A phenylalanine near the end of a helix marks the site where an antibody Fv meets its target, a bacterial AtuA-like ferredoxin-fold domain-containing protein. All structures and outcomes here are computed predictions, untested by experiment.

Target sequence: MAKLQLKDLVYARSGDKGDISNIAVIAKEPRYYPLLQKHLTAERVKAFFGEMSKGTVDRYEVKTLHAMNFVLRNSLGGGATRSLRIDFTGKTMCQAILRIVLEVDESDLHLIH

Starting Fv: VH: QVQLQESGPGLVKPSETLSLTCTVSGFSDDIYFWHWVRQAPGKGLEWLGVILDPFLRSYNTPFTSRLTISVDTSKNQFSLKLSSVTAADTAVYYCARQDLDGLVHWGQGTLVTVSS VL: EIVLTQSPDFQSVTPKEKVTITCRASQSVLGILHWYQQKPDQSPKLLIKHASTLESGIPSRFSGSGSGTDFTLTINSLEAEDAATYYCQQSFSLASTFGQGTKLEIK

Computed backbone of the complex, before any changes:
Amino acid sequence: MAKLQLKDLVYARSGDKGDISNIAVIAKEPRYYPLLQKHLTAERVKAFFGEMSKGTVDRYEVKTLHAMNFVLRNSLGGGATRSLRIDFTGKTMCQAILRIVLEVDESDLHLIH
Amino acid sequence: QVQLQESGPGLVKPSETLSLTCTVSGFSDDIYFWHWVRQAPGKGLEWLGVILDPFLRSYNTPFTSRLTISVDTSKNQFSLKLSSVTAADTAVYYCARQDLDGLVHWGQGTLVTVSS
Amino acid sequence: EIVLTQSPDFQSVTPKEKVTITCRASQSVLGILHWYQQKPDQSPKLLIKHASTLESGIPSRFSGSGSGTDFTLTINSLEAEDAATYYCQQSFSLASTFGQGTKLEIK
């Protein structure tokens, strides 16, 4: 298994509305998208954010754009600092998700080259 | 290379707030996760929390009501405040930097004793 | 919360012997698990990152293996300087955790 950091595979943007956060990722190259489909699951994203995502995480694909949107419900920040949550958590969420490490099969590494 | 140094009072009275600062030196252009970890005398390592920037932080569940981690980018510092301390909070406190996923760079640790 | 349980808690070991320490996660952490060595009165030191990747400057007698929930740290010819406490740590999620530690002493 090889370790790849998501920031090398995608561009990411995020935002929120109420206690729902959206994180969109777009593959930097079309050939990366099968790796994202296989490894960047809603479960992986839910587990990465842990306490910050108290509700469900759903993944929605936009296959023609090689993109995915993650909807994180009930994603009010895990701390007591409410004011940071509304305006900045969405922008911070895309910075954080880019640090996810994916484990990929070595047979799939040809997709990175 | 990067060096981390914890600082703060070594003695804190019960019910008060423990306040520590980690000063980071050494050049870095990248964004890193910054951690606080503690170790009670004779006990194991206990992860307290992590901060990426002023807006993203995550705390160990037992501490969510008492712990605040913050960063001051103008001083290359990040800090820990732990409120309502008891003798159980007596420990060596470490700051550490997460490179890819490992905590490669650690401070030397600072002992904080909670006593009357 | 992801709980890491190490085994054994303590082991008295003979120099030159092979030593195995295990770490079991309460749920899969893939291979995003790290091993640390801590000697008395010192900060922890990273030995192995991502289950099996040896950190720079660490002797090759140390190795790691595992994925998912079951992980192993191996010392393939124990030296006296390896007497220390060893911890596993997951960073699969932002809320990281450590195992309770395994203390190795020399017989």

Binder residues carry the prefix HC (heavy chain) or LC (light chain), and unprefixed residues belong to the target. Numbering is sequential along each chain and follows no antibody scheme. Each trial edits the reference, the best design so far, and is compared with it.

## Trial 1: LC F92

The edit F to Q at LC position 92 gives weaker computed binding. In the reference, this CDR-L3 residue rests against R44 and A47 and makes a backbone hydrogen bond to R44. With glutamine, the complex cannot be modelled reliably, perhaps because an amide poorly replaces the ring's broad surface.

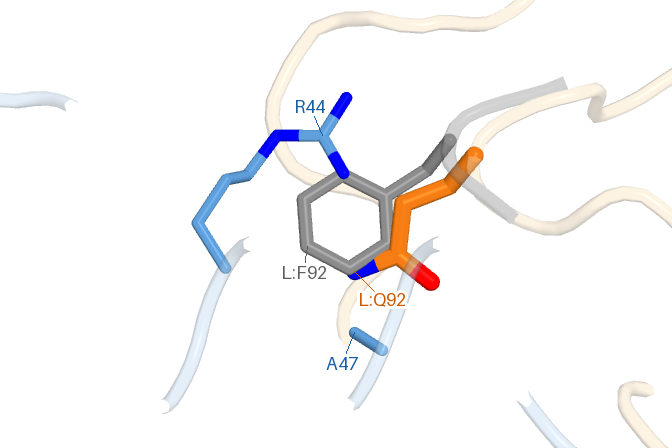
F (gray) to Q (orange) at LC position 92, with target R44 and A47 in blue. These views use one predicted model apiece and draw its polar contacts as dashes; the text counts only contacts that most of the models share.

## Trial 2: LC G31

Given G to K at LC position 31, the binder is predicted to bind worse. The glycine, in CDR-L1, hydrogen-bonds to E103 through its backbone. The variant's placement is uncertain, and a long, positive side chain may be unwelcome near K3.

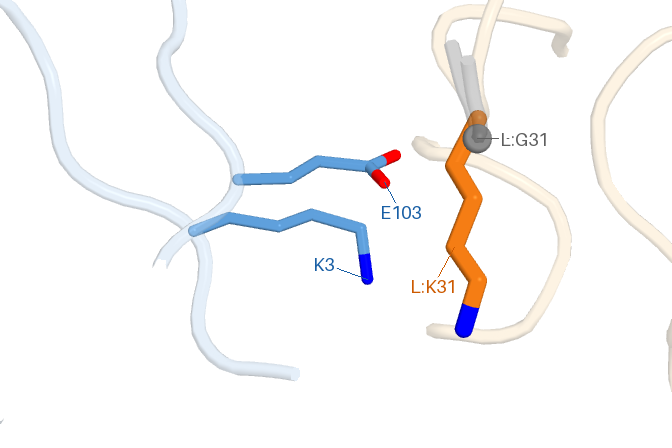
G to K at LC position 31, with target K3 and E103.

## Trial 3: LC S93

With S to F at LC position 93, the binder is predicted to hold the target less firmly. Serine fits against F48, whereas phenylalanine yields no dependable structure. The space may be too small for a ring.

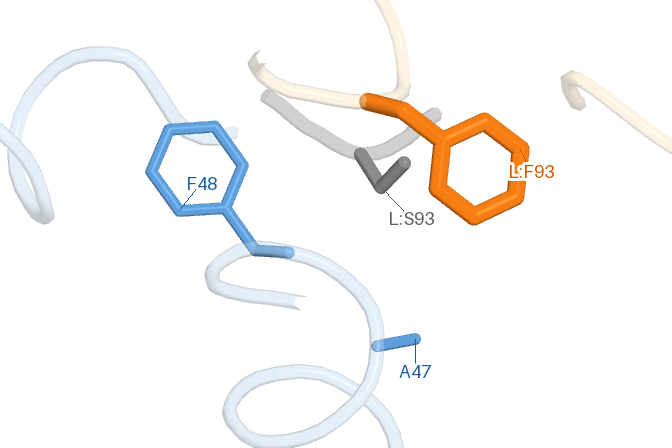
S to F at LC position 93, with target A47 and F48.

## Trial 4: HC S58

Weaker binding is computed for S to R at HC position 58. This CDR-H2 serine hydrogen-bonds to E51. Arginine could in principle pair with that acid, but no clear binding mode emerges, suggesting that fit outweighs charge here.

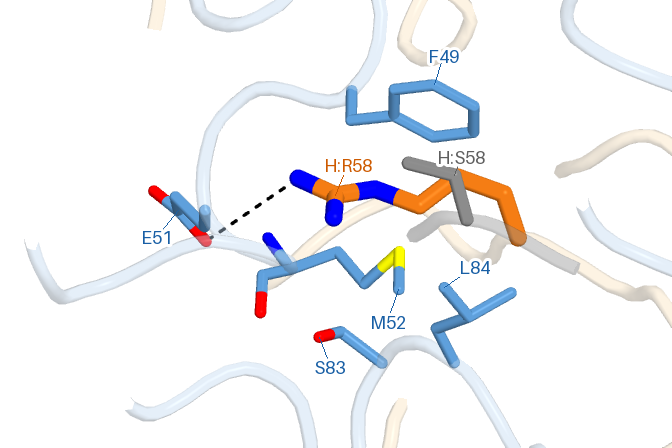
S to R at HC position 58, with target F49, E51 and M52.

## Trial 5: LC L94

If given L to D at LC position 94, the binder is expected to bind worse. Leucine lies against F48 and F49, and its main chain hydrogen-bonds to that of F48. The variant cannot be placed with confidence, plausibly because burying a charge against aromatic rings is costly.

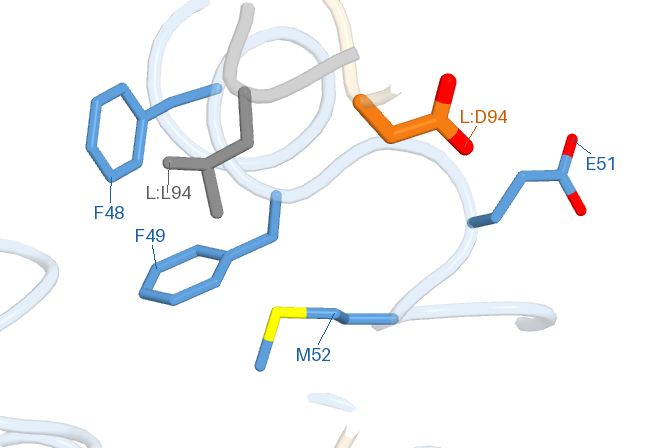
L to D at LC position 94, with target F48, F49, E51 and M52.

## Trial 6: HC Y59

With Y to L at HC position 59, the binder is predicted to hold the target more firmly. Tyrosine only grazes E51, and leucine makes no lasting target contact. Elsewhere, HC D53 now meets T92 and HC F55 meets T89, so the benefit may come indirectly from how CDR-H2 settles. The edit is carried forward.

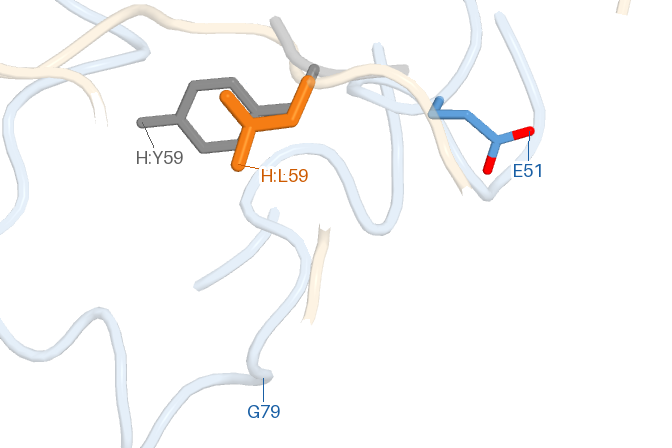
Y to L at HC position 59, with target E51 and G79.

## Trial 7: HC F55

Computed binding weakens with F to W at HC position 55. Phenylalanine sits against T89, while tryptophan merely brushes L76, R82 and D87. The larger ring seems unable to take the same seat.

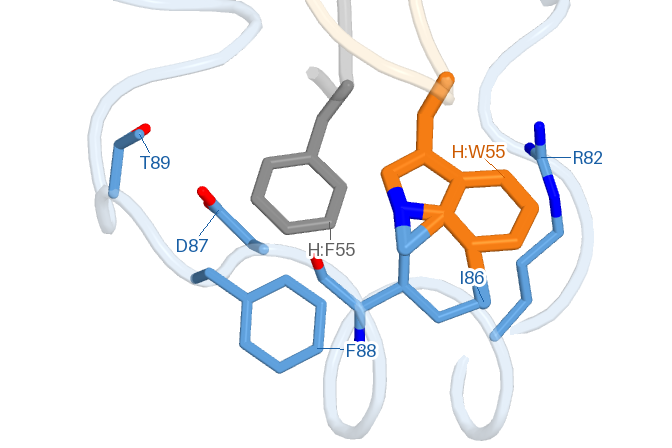
F to W at HC position 55, with target R82, D87, F88 and T89.

## Trial 8: LC F92

Given F to R at LC position 92, the binder is predicted to bind far worse. The ring's contacts with R44 and A47 give way to an unresolved arrangement. Repulsion from R44 may compound the loss of aromatic packing.

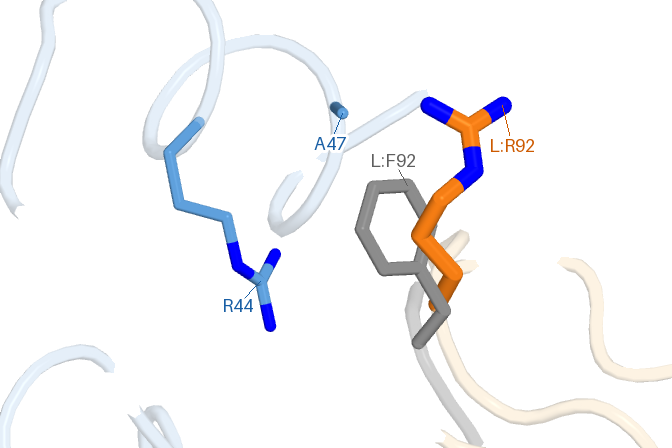
F to R at LC position 92, overlaid on the reference pose, with target R44 and A47.

## Trial 9: HC F55

With F to D at HC position 55, the modelled hold is less firm. Packing against T89 is replaced by a glancing contact with T92, suggesting that the short acid covers too little surface in this reference.

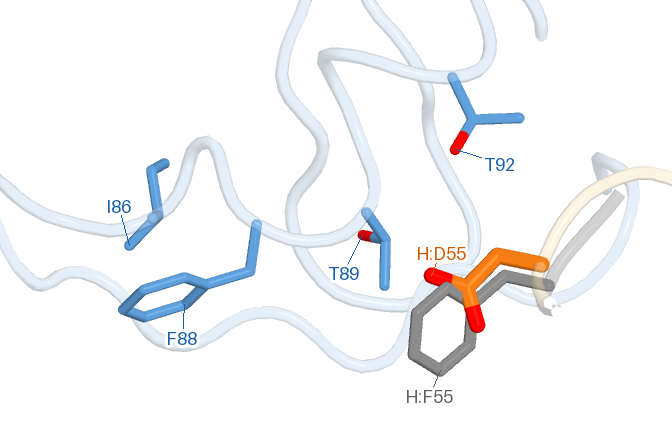
F to D at HC position 55, with target F88, T89 and T92.

## Trial 10: HC L52

Much weaker binding is computed for L to Y at HC position 52. Leucine nestles against A96, and the tyrosine variant has no trustworthy placement. Alanine allows close approach to a helix, which may leave no room for a long, rigid ring.

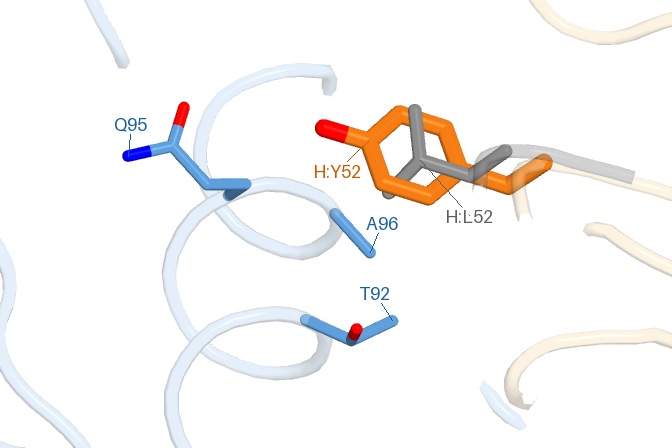
L to Y at HC position 52, with target T92, Q95 and A96.

## Trial 11: HC L56

If given L to S at HC position 56, the binder is expected to bind far worse. Leucine makes a hydrophobic contact with M52. Serine leaves the complex poorly defined, and is probably too small and polar to cover the methionine.

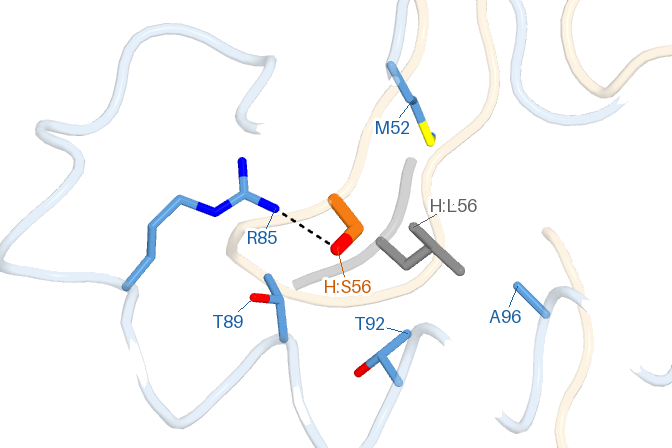
L to S at HC position 56, with target M52, T92 and A96.

## Trial 12: LC L94

With L to I at LC position 94, the binder is predicted to hold on more firmly. Isoleucine keeps the main-chain bond to F48 and the packing against F48 and F49, and also reaches M52. LC S93 trades its packing against F48 for a hydrogen bond to that residue's backbone, while HC F55 leaves T89 and LC H50 loses a backbone hydrogen bond to K3. Branching nearer the main chain may seat CDR-L3 better. The edit joins the reference.

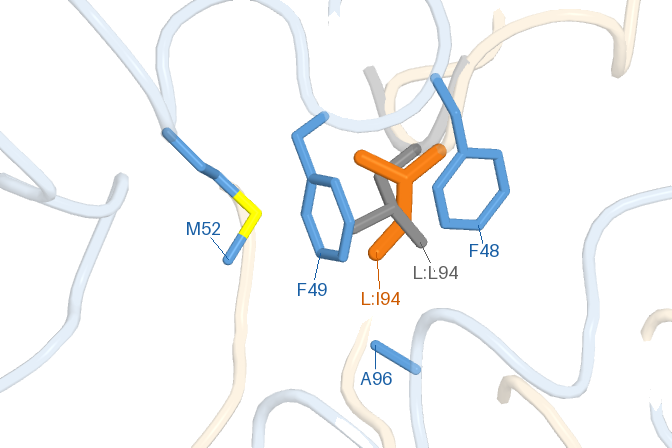
L to I at LC position 94, with target F48, F49 and M52.

## Trial 13: HC L100

The edit L to T at HC position 100 gives weaker computed binding. This CDR-H3 leucine spans Q5 and V101. Threonine stays against Q5 and hydrogen-bonds to it, but loses V101, while HC D30 gains a salt bridge with K7. The polar gains apparently do not repay the lost hydrophobic contact.

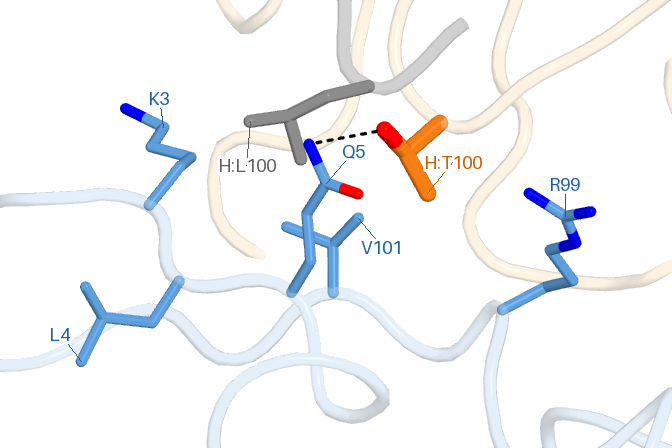
L to T at HC position 100, with target K3, L4, Q5 and V101.

## Trial 14: LC G31

Given G to S at LC position 31, the binder is predicted to bind far better. The backbone hydrogen bond to E103 persists. Farther away, HC D30 gains salt bridges with K7 and R99, HC I31 settles against R99, and LC I94 loses M52. Serine may steady the loop without lysine's bulk or charge, though its own contacts do not explain the gain. This variant becomes the reference.

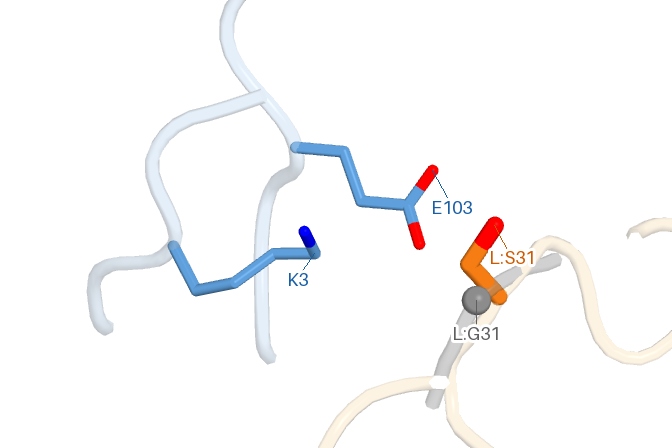
G to S at LC position 31, with target K3 and E103.

## Trial 15: LC I94

With I to L at LC position 94, a reversion, the predicted hold is much less firm. Both isomers make the same contacts with F48 and F49. Elsewhere, HC D30 loses R99, HC L100 loses V101, and LC S93 loses a hydrogen bond to the A47 backbone, although HC T61 gains one to E51. Side-chain shape here may therefore influence how the whole Fv sits.

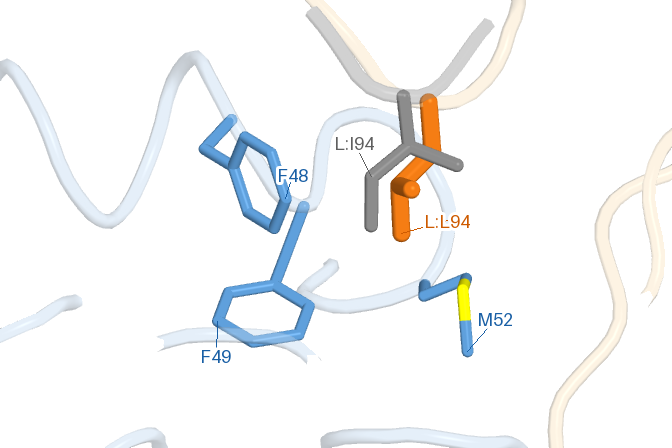
I to L at LC position 94, with target F48, F49 and M52.

## Trial 16: HC F55

For F to D at HC position 55, now made in the current reference, computed binding is about unaltered. Phenylalanine leans on F88, whereas aspartate only skims R85, I86 and T92, and LC I94 regains M52. The contrast with trial 9 suggests that the ring's value depends on the surrounding interface. The reference keeps phenylalanine.

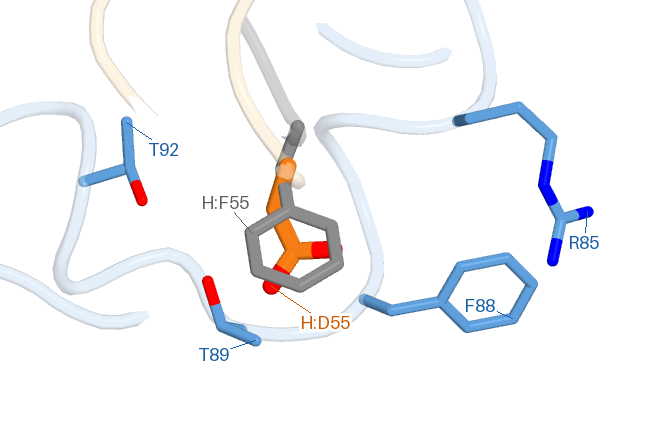
F to D at HC position 55, with target R85, F88 and T92.

## Trial 17: LC F92

If given F to L at LC position 92, the binder is predicted to bind far worse. The backbone hydrogen bond to R44 survives, but packing against R44 and A47 disappears. HC I31 loses R99, LC I32 loses V101, and LC S93 loses its bond to A47. New packing of LC S93 against F48 and LC I94 against M52 does not compensate. Hydrophobicity alone seems insufficient without the flat ring.

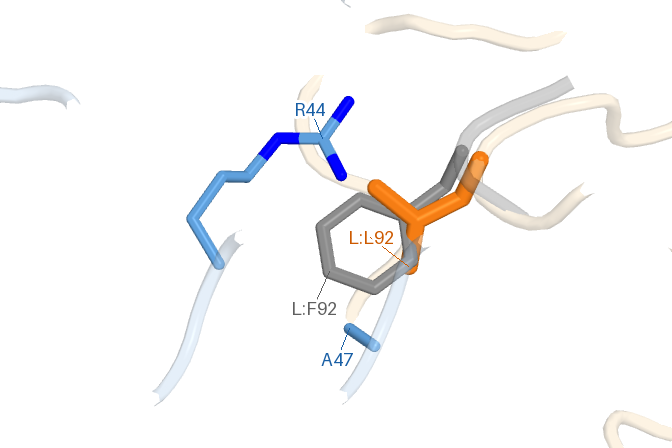
F to L at LC position 92, with target R44 and A47.

## Trial 18: LC L30

With L to S at LC position 30, the binder is expected to hold the target much less firmly. Leucine lies along E103. Serine hydrogen-bonds to it instead, and LC I94 picks up M52. A hydrogen bond that competes with water may be worth less than the packing it replaces.

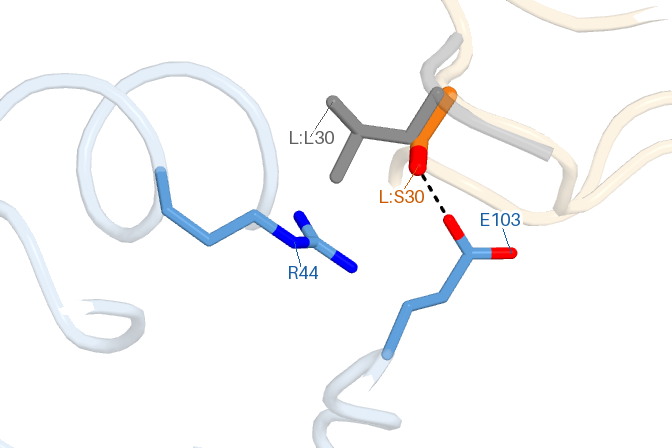
L to S at LC position 30, with target R44 and E103.

## The resulting design

The best of the series is the trial 14 variant, predicted to bind far better than the start. It carries Y to L at HC position 59, L to I at LC position 94, and G to S at LC position 31.

Final Fv: VH: QVQLQESGPGLVKPSETLSLTCTVSGFSDDIYFWHWVRQAPGKGLEWLGVILDPFLRSLNTPFTSRLTISVDTSKNQFSLKLSSVTAADTAVYYCARQDLDGLVHWGQGTLVTVSS VL: EIVLTQSPDFQSVTPKEKVTITCRASQSVLSILHWYQQKPDQSPKLLIKHASTLESGIPSRFSGSGSGTDFTLTINSLEAEDAATYYCQQSFSIASTFGQGTKLEIK

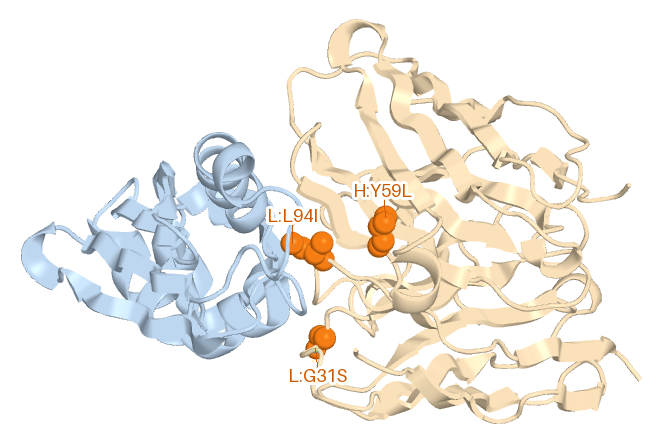
The final complex, with the target pale blue, the binder pale orange, and side chains that differ from the start as orange spheres.

## What the target wants

Around R44, A47, F48 and F49, the predictions favor a closely fitted CDR-L3: phenylalanine at LC position 92, a small serine at LC position 93, and isoleucine over leucine at LC position 94. Against M52 and the helix bearing A96, they favor leucines at HC positions 52 and 56. Nearby, serine is preferred to arginine at HC position 58, and leucine to tyrosine at HC position 59. Nothing tried surpasses HC F55, although aspartate roughly matches it in the final background.

Along the target's strands, the predictions favor HC L100 against Q5 and V101, and LC L30 and LC S31 beside E103. HC D30 pairs with K7 and R99 in the final model, though no trial tests it directly.

The predictions argue against adding bulk at apparently close contacts, placing charge beside like charge or aromatic packing, and exchanging a well-seated leucine for a small polar residue, even one that gains a hydrogen bond.